User: The UPF0738 protein SAMN05216565_102533 from Bacillaceae offers a strand edge flanked by tyrosines and polar side chains. How can a minibinder satisfy those hydrogen-bonding groups while covering the nonpolar surface between them?

Target: MQKKIEITEIKLNGDRFEFYTSESRFELHNIKATGQMLVDSDGLSFIYIIENEQEYLYLSLPVTVWPSLQELLNTSYMPLFITQNDEVELEGMKDELSYLISNIEGNANYGEDMVKKVEELFLNKTI

Starting binder: GVRVSLFYHKGSLHIKILDDNGNSVVLRMPSATDDEAVELLLLLKKAARKLDFSEVVKIAEEEGKKFPGAEFIN

The predicted pose of the binder on its target:
């Protein structure tokens, strides 16, 4: 089973966007950012890929946090994943997310629901 | 340049390869696990730094043979 960790809250604190999870099933030790993202069109989410020494872990960014992601795209502030044990910079997130949004715009390969949500919340296409 | 991205759609992992001229292909991989698809993504992104669109697509075709049911779609 792949380890999927839902981000439930993004807080702006000074020049930091702090990403939190309510996931408590595993302790998160020695995690590193991979700089890679993927699109989950079925779950209407973006995924940021992190790793530990053994496996990939999948940070899920559901629609509920997309307003904060949109805000992050408009700043140079640092995105950080905050756990009980670590602060991990989510390097490359701004560049990867910007690319994925541009790639999804008007693209039926991502499915109608995903395209509509991305256009509404990131590209200001509310009709 | 050549860009490579990974997405889930309708229960399957897909890799999209796109260049600056609007050429694109999508490789659908219904039997790939998340980790397997991420490894392929990293391999193709590495190739895309040095190789052109057709060369990256050829690598994706060769690697896709490791996954039963993998197919290019458009």
């Amino acid at each position: 089973m792949q380890k999927k960790i839902e981000i439930t809250e993004i807080k702006l604190n000074g020049d930091r966007f702090e990403f939190y999870t309510s996931e408590s099933r595993f302790e998160l030790h020695n995690i590193k950012a991979t700089g890679q993202m993927l699109v989950d069109s079925d779950g209407l989410s973006f995924i940021y890929i992190i790793e530990n020494e053994q496996e990939y872990l999948y940070l899920s960014l559901p629609v509920t946090v997309w307003p904060s992601l949109q805000e992050l795209l408009n700043t140079s502030y640092m995105p950080l994943f905050i756990t009980q044990n670590d602060e991990v910079e989510l390097e490359g997130m701004k560049d990867e997310l910007s690319y994925l949004i541009s790639n999804i715009e008007g693209n039926a390969n991502y499915g109608e629901d995903m395209v509509k949500k991305v256009e509404e919340l990131f590209l200001n296409k509310t009709i | 340049g050549v860009r490579v991205s990974l997405f889930y759609h309708k229960g399957s992992l897909h890799i999209k390869i796109l260049d600056d001229n609007g050429n694109s292909v999508v490789l659908r991989m219904p039997s790939a696990t998340d980790d397997e698809a991420v490894e392929l993504l990293l391999l193709l992104k590495k190739a895309a730094r040095k190789l052109d669109f057709s060369e990256v697509v050829k690598i994706a075709e060769e690697e896709g043979k490791k996954f039963p049911g993998a197919e290019f779609i458009n």

Expert: We can compare each design with the template, meaning the best design so far. None of these binders has been made or assayed; all structures and outcomes are computed.

User: Is binding lost with S5P in the binder?

Expert: Yes, predicted binding declines sharply. This loop serine hydrogen-bonds to target N103, whereas proline rests against target Y99. Losing the bond may contribute in this template.

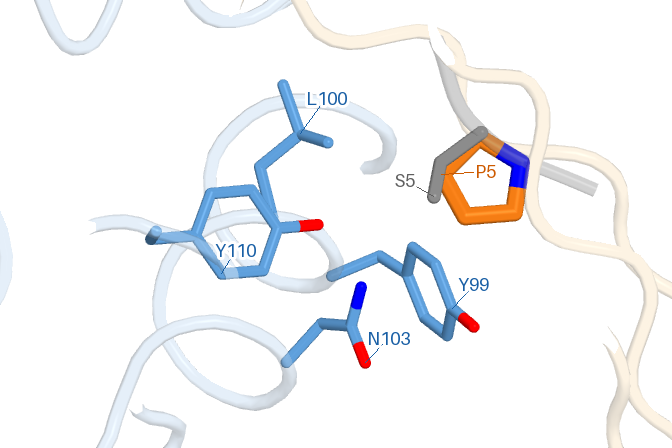
S5P is shown with the old side chain gray, the new one orange, and target Y99, L100, N103 and Y110 blue. In every panel, a dashed line is a polar contact in that particular model; the discussion ignores those that don't recur across predictions.

User: Is D35W predicted to improve on the template?

Expert: No, it is a step backward. In the binder's first helix, D35 touches target Y56 and hydrogen-bonds to target Y58 through both side chain and backbone. Tryptophan keeps only the Y56 contact, and may be too bulky or nonpolar here.

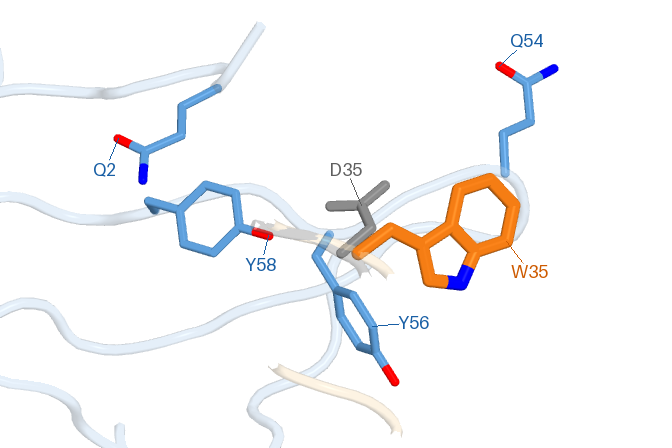
D35W is shown with target Q2, Q54, Y56 and Y58.

User: Is D34V a stronger or weaker binder than the template?

Expert: Stronger, as modelled, so it becomes the template. This helix position goes from touching target Q2 and Y58 to touching only Y58, and binder D35 loses its backbone bond to that tyrosine. A nonpolar side chain plausibly suits the aromatic ring better than a carboxylate does.

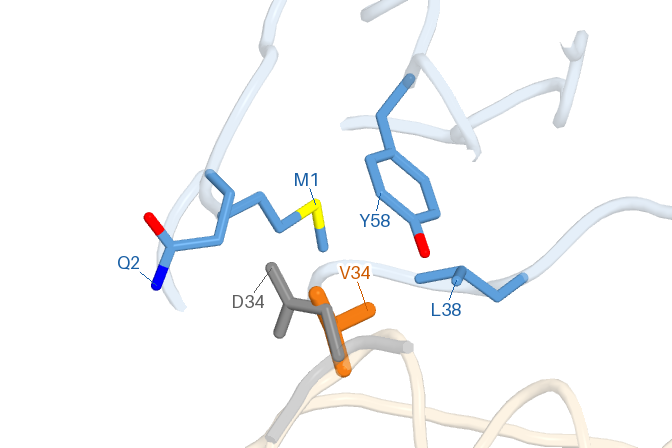
D34V is shown with target M1, Q2, L38 and Y58.

User: True or false: L42K would favor binding.

Expert: False; predicted binding is about unchanged. The helix leucine lies against target Q36, while lysine hydrogen-bonds to target Y56, apparently an even trade. Leucine stays.

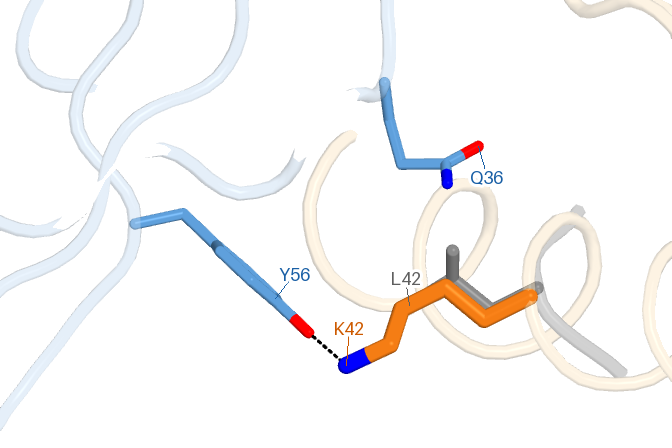
L42K is shown with target Q36 and Y56.

User: Is K10F worse at binding than the template?

Expert: Yes, it is predicted to be far worse. Either loop residue bonds to target D42 through its backbone, but with phenylalanine, binder Y8 and H9 each lose a hydrogen bond to target S41. The ring may unsettle the adjoining strand.

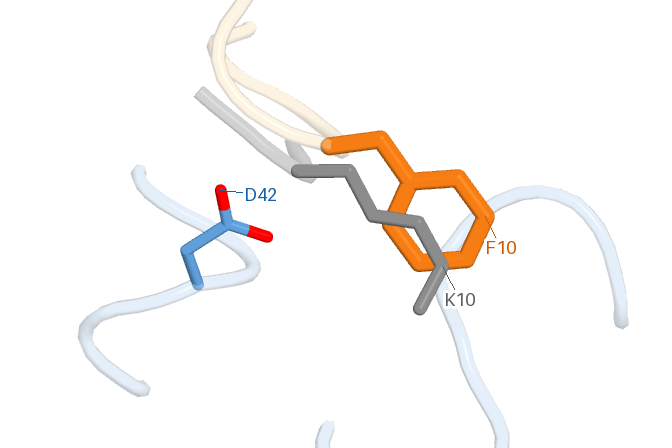
K10F is shown with target D42.

User: What is the net effect of V34E?

Expert: A net loss in computed binding. Glutamate keeps the contact with target Y58, touches and hydrogen-bonds to target Q2, and restores binder D35's backbone bond to Y58. Yet both acids trail valine here, suggesting that stripping water from a charge costs more than these bonds repay.

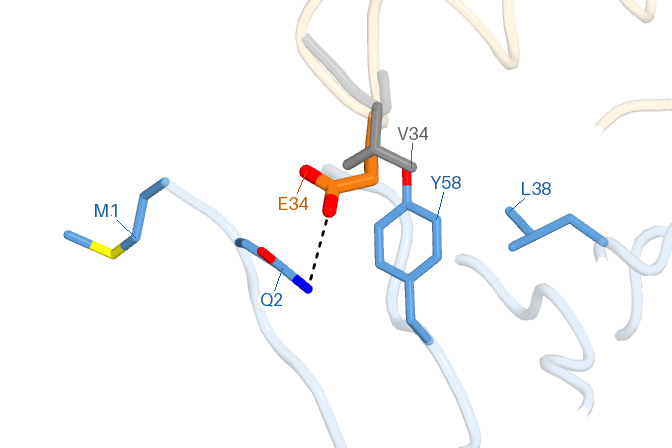
V34E is shown with target M1, Q2, L38 and Y58.

User: Is binding lost with D35L?

Expert: Yes, predicted binding falls steeply. Leucine trades the hydrogen bond to target Y58 for contact with target Y56. Farther away, binder Y8 and H9 lose bonds to target S41, and binder K16 to target N103, so the replacement may shift how the binder sits.

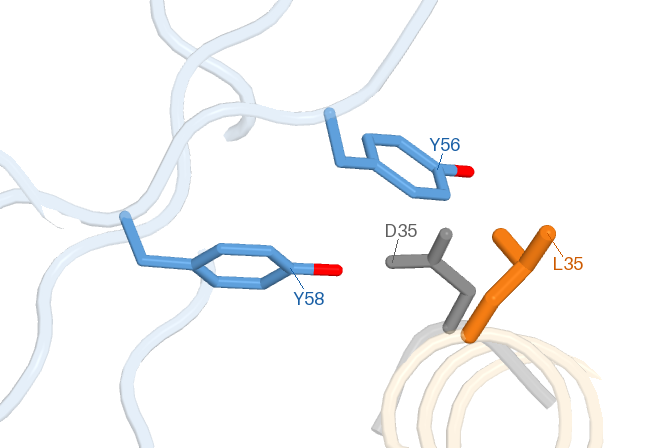
D35L is shown with target Y56 and Y58.

User: Is L42Q expected to improve on the template?

Expert: No, it is roughly equal, and leucine stays. Like lysine, glutamine exchanges contact with target Q36 for a hydrogen bond to target Y56. The position seems to accept long polar side chains.

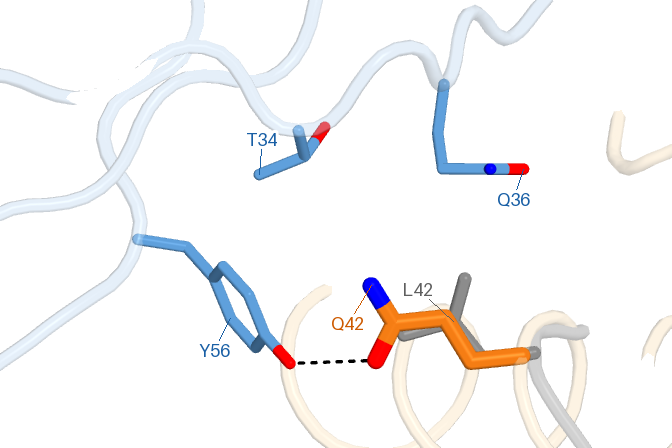
L42Q is shown with target T34, Q36 and Y56.

User: On the template carrying V34, does S5P give a stronger or weaker binder?

Expert: Stronger, by prediction, and proline is carried forward. Here serine already leans on target Y99 without bonding to target N103, so proline, which keeps the Y99 contact, may have less to lose. Binder K16 also moves its hydrogen bond from target N103 to N109. One change elsewhere can thus reverse a replacement's effect.

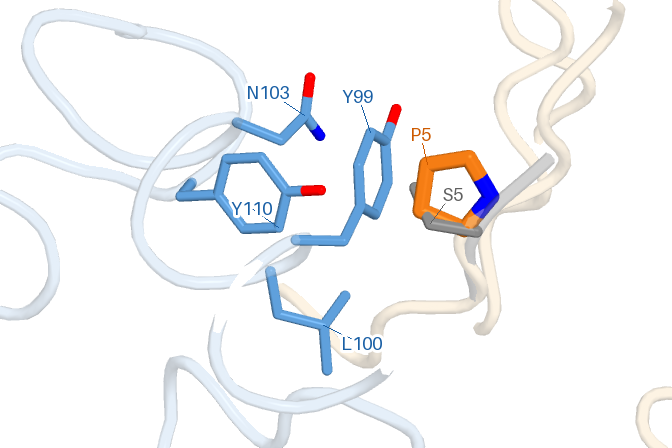
S5P is shown with target Y99, L100, N103 and Y110.

User: True or false: L6E would favor binding.

Expert: False; it is predicted to disfavor binding heavily. In the binder's first strand, L6 sits against target L38 and pairs backbones with target V39. The glutamate design cannot be placed reliably, so its contacts are unknown, but burying a charge beside leucine is probably costly.

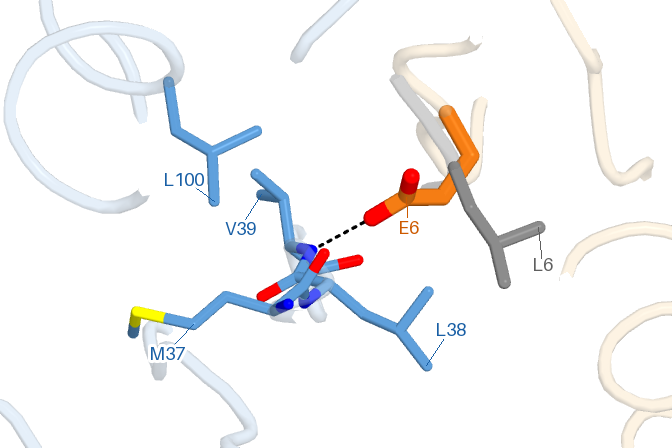
L6E is shown with target M37, L38, V39 and L100.

User: Is P5N worse at binding than the template?

Expert: No, it is modelled as equivalent. Asparagine still meets target Y99, reaches target L100 and hydrogen-bonds to target Y110, while binder K16 loses its bond to target N109. These changes may cancel, and proline stays.

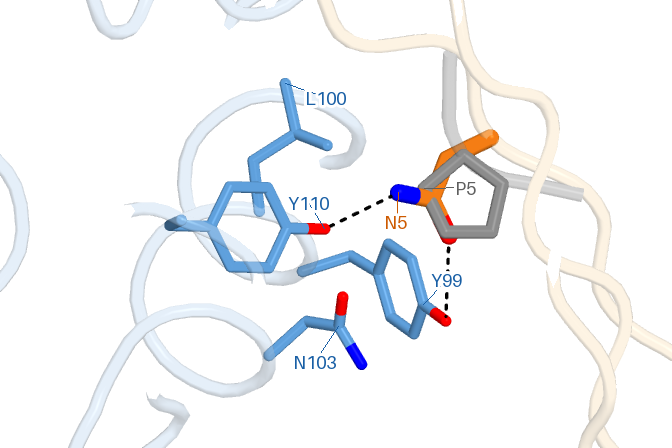
P5N is shown with target Y99, L100, N103 and Y110.

User: What is the net effect of L41M?

Expert: A net gain in predicted binding, making this the template. The helix leucine only grazes target Q36 and M37, whereas methionine settles against Q36, although binder K45 stops packing there. The flexible, unbranched side chain probably reaches this surface more easily.

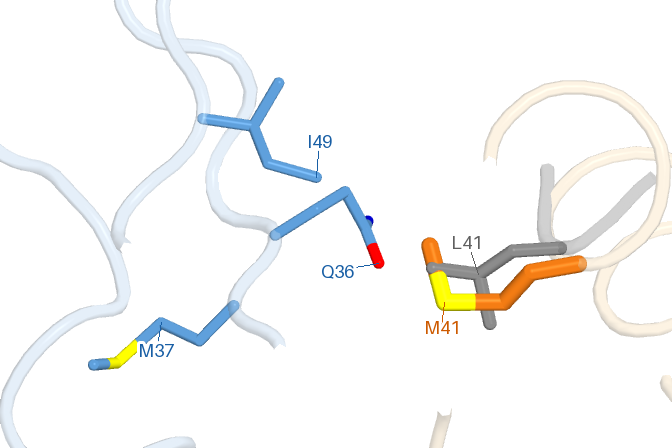
L41M is shown with target Q36, M37 and I49.

User: Is binding lost with H9R?

Expert: No, predicted binding is preserved. This strand histidine touches target S41 and Y110. Arginine adds contacts with target N109 and G111 and bonds to the target backbone at A108 and N109. The contacts do not explain why no gain follows. Histidine stays.

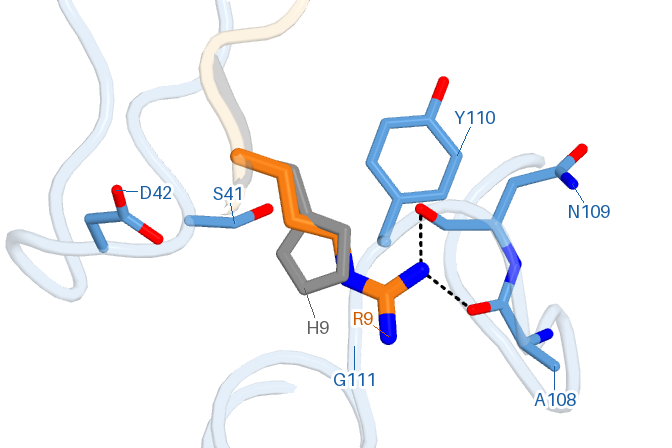
H9R is shown with target S41, A108, N109, Y110 and G111.

User: Is F7G predicted to improve on the template?

Expert: No, it is a large step backward. From the binder's first strand, phenylalanine covers target V39, N109 and Y110. Glycine scarcely reaches V39, and binder K16 loses its bond to N109. Removing the ring likely leaves a gap and loosens the strand.

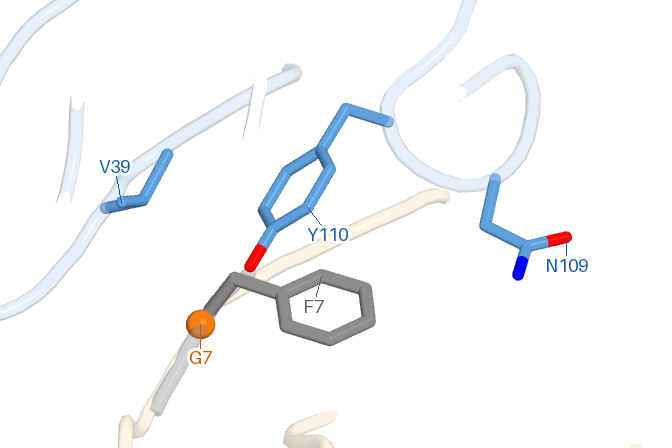
F7G is shown with target V39, N109 and Y110.

User: Is H9I a stronger or weaker binder than the template?

Expert: Neither; it is computed to be about on par and is not kept. Isoleucine retains histidine's contacts with target S41 and Y110. Binder Y8 gains a backbone bond with target D42, perhaps offsetting the lost bond between binder K16 and target N109.

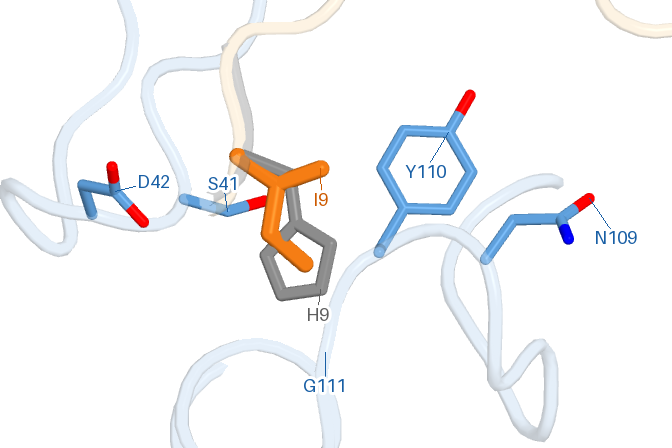
H9I is shown with target S41, D42, N109, Y110 and G111.

User: True or false: D35G would favor binding.

Expert: False; predicted binding is essentially unaffected, and aspartate stays. Glycine gives up the hydrogen bond to target Y58 and only brushes target Y56 and Y58, while binder V38 loses contact with Y58. That bond therefore looks dispensable, which points to nonpolar bulk as the likelier trouble with leucine and tryptophan.

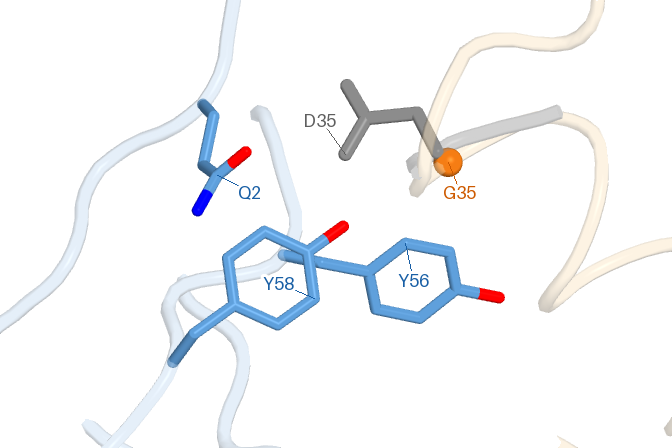
D35G is shown with target Q2, Y56 and Y58.

User: Which design ranks best overall?

Expert: S5P+D34V+L41M, which has a confidently modelled interface and is predicted to bind far better than the start.

Its sequence: GVRVPLFYHKGSLHIKILDDNGNSVVLRMPSATVDEAVELMLLLKKAARKLDFSEVVKIAEEEGKKFPGAEFIN

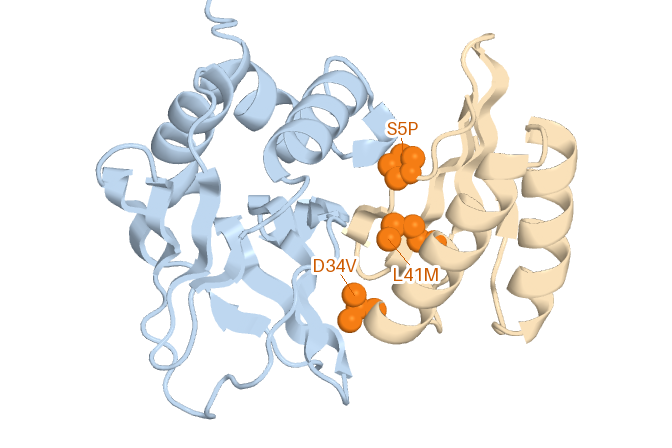
The final complex is shown with the target pale blue, the binder pale orange, and the side chains of S5P+D34V+L41M as orange spheres.

User: What does this target want from a binder?

Expert: The predictions favor a binder strand whose L6 and Y8 pair backbones with target V39 and S41, with nonpolar L6 against target L38 and aromatic F7 over target V39, N109 and Y110. The following loop meets target D42 and fares much better with lysine than phenylalanine at position 10.

On the binder helix, they favor valine over an acid at 34, beside target Y58, and methionine at 41, against target Q36. Binder V38 and E39 also contact target Y56, and binder K45 forms a salt bridge with target E96, though no replacement probes these three.

Binder positions 9 and 42 tolerate varied side chains, and position 5 suits proline or asparagine once V34 is present. The predictions argue against an acid at 6, removing the ring at 7, and bulky nonpolar side chains at 35.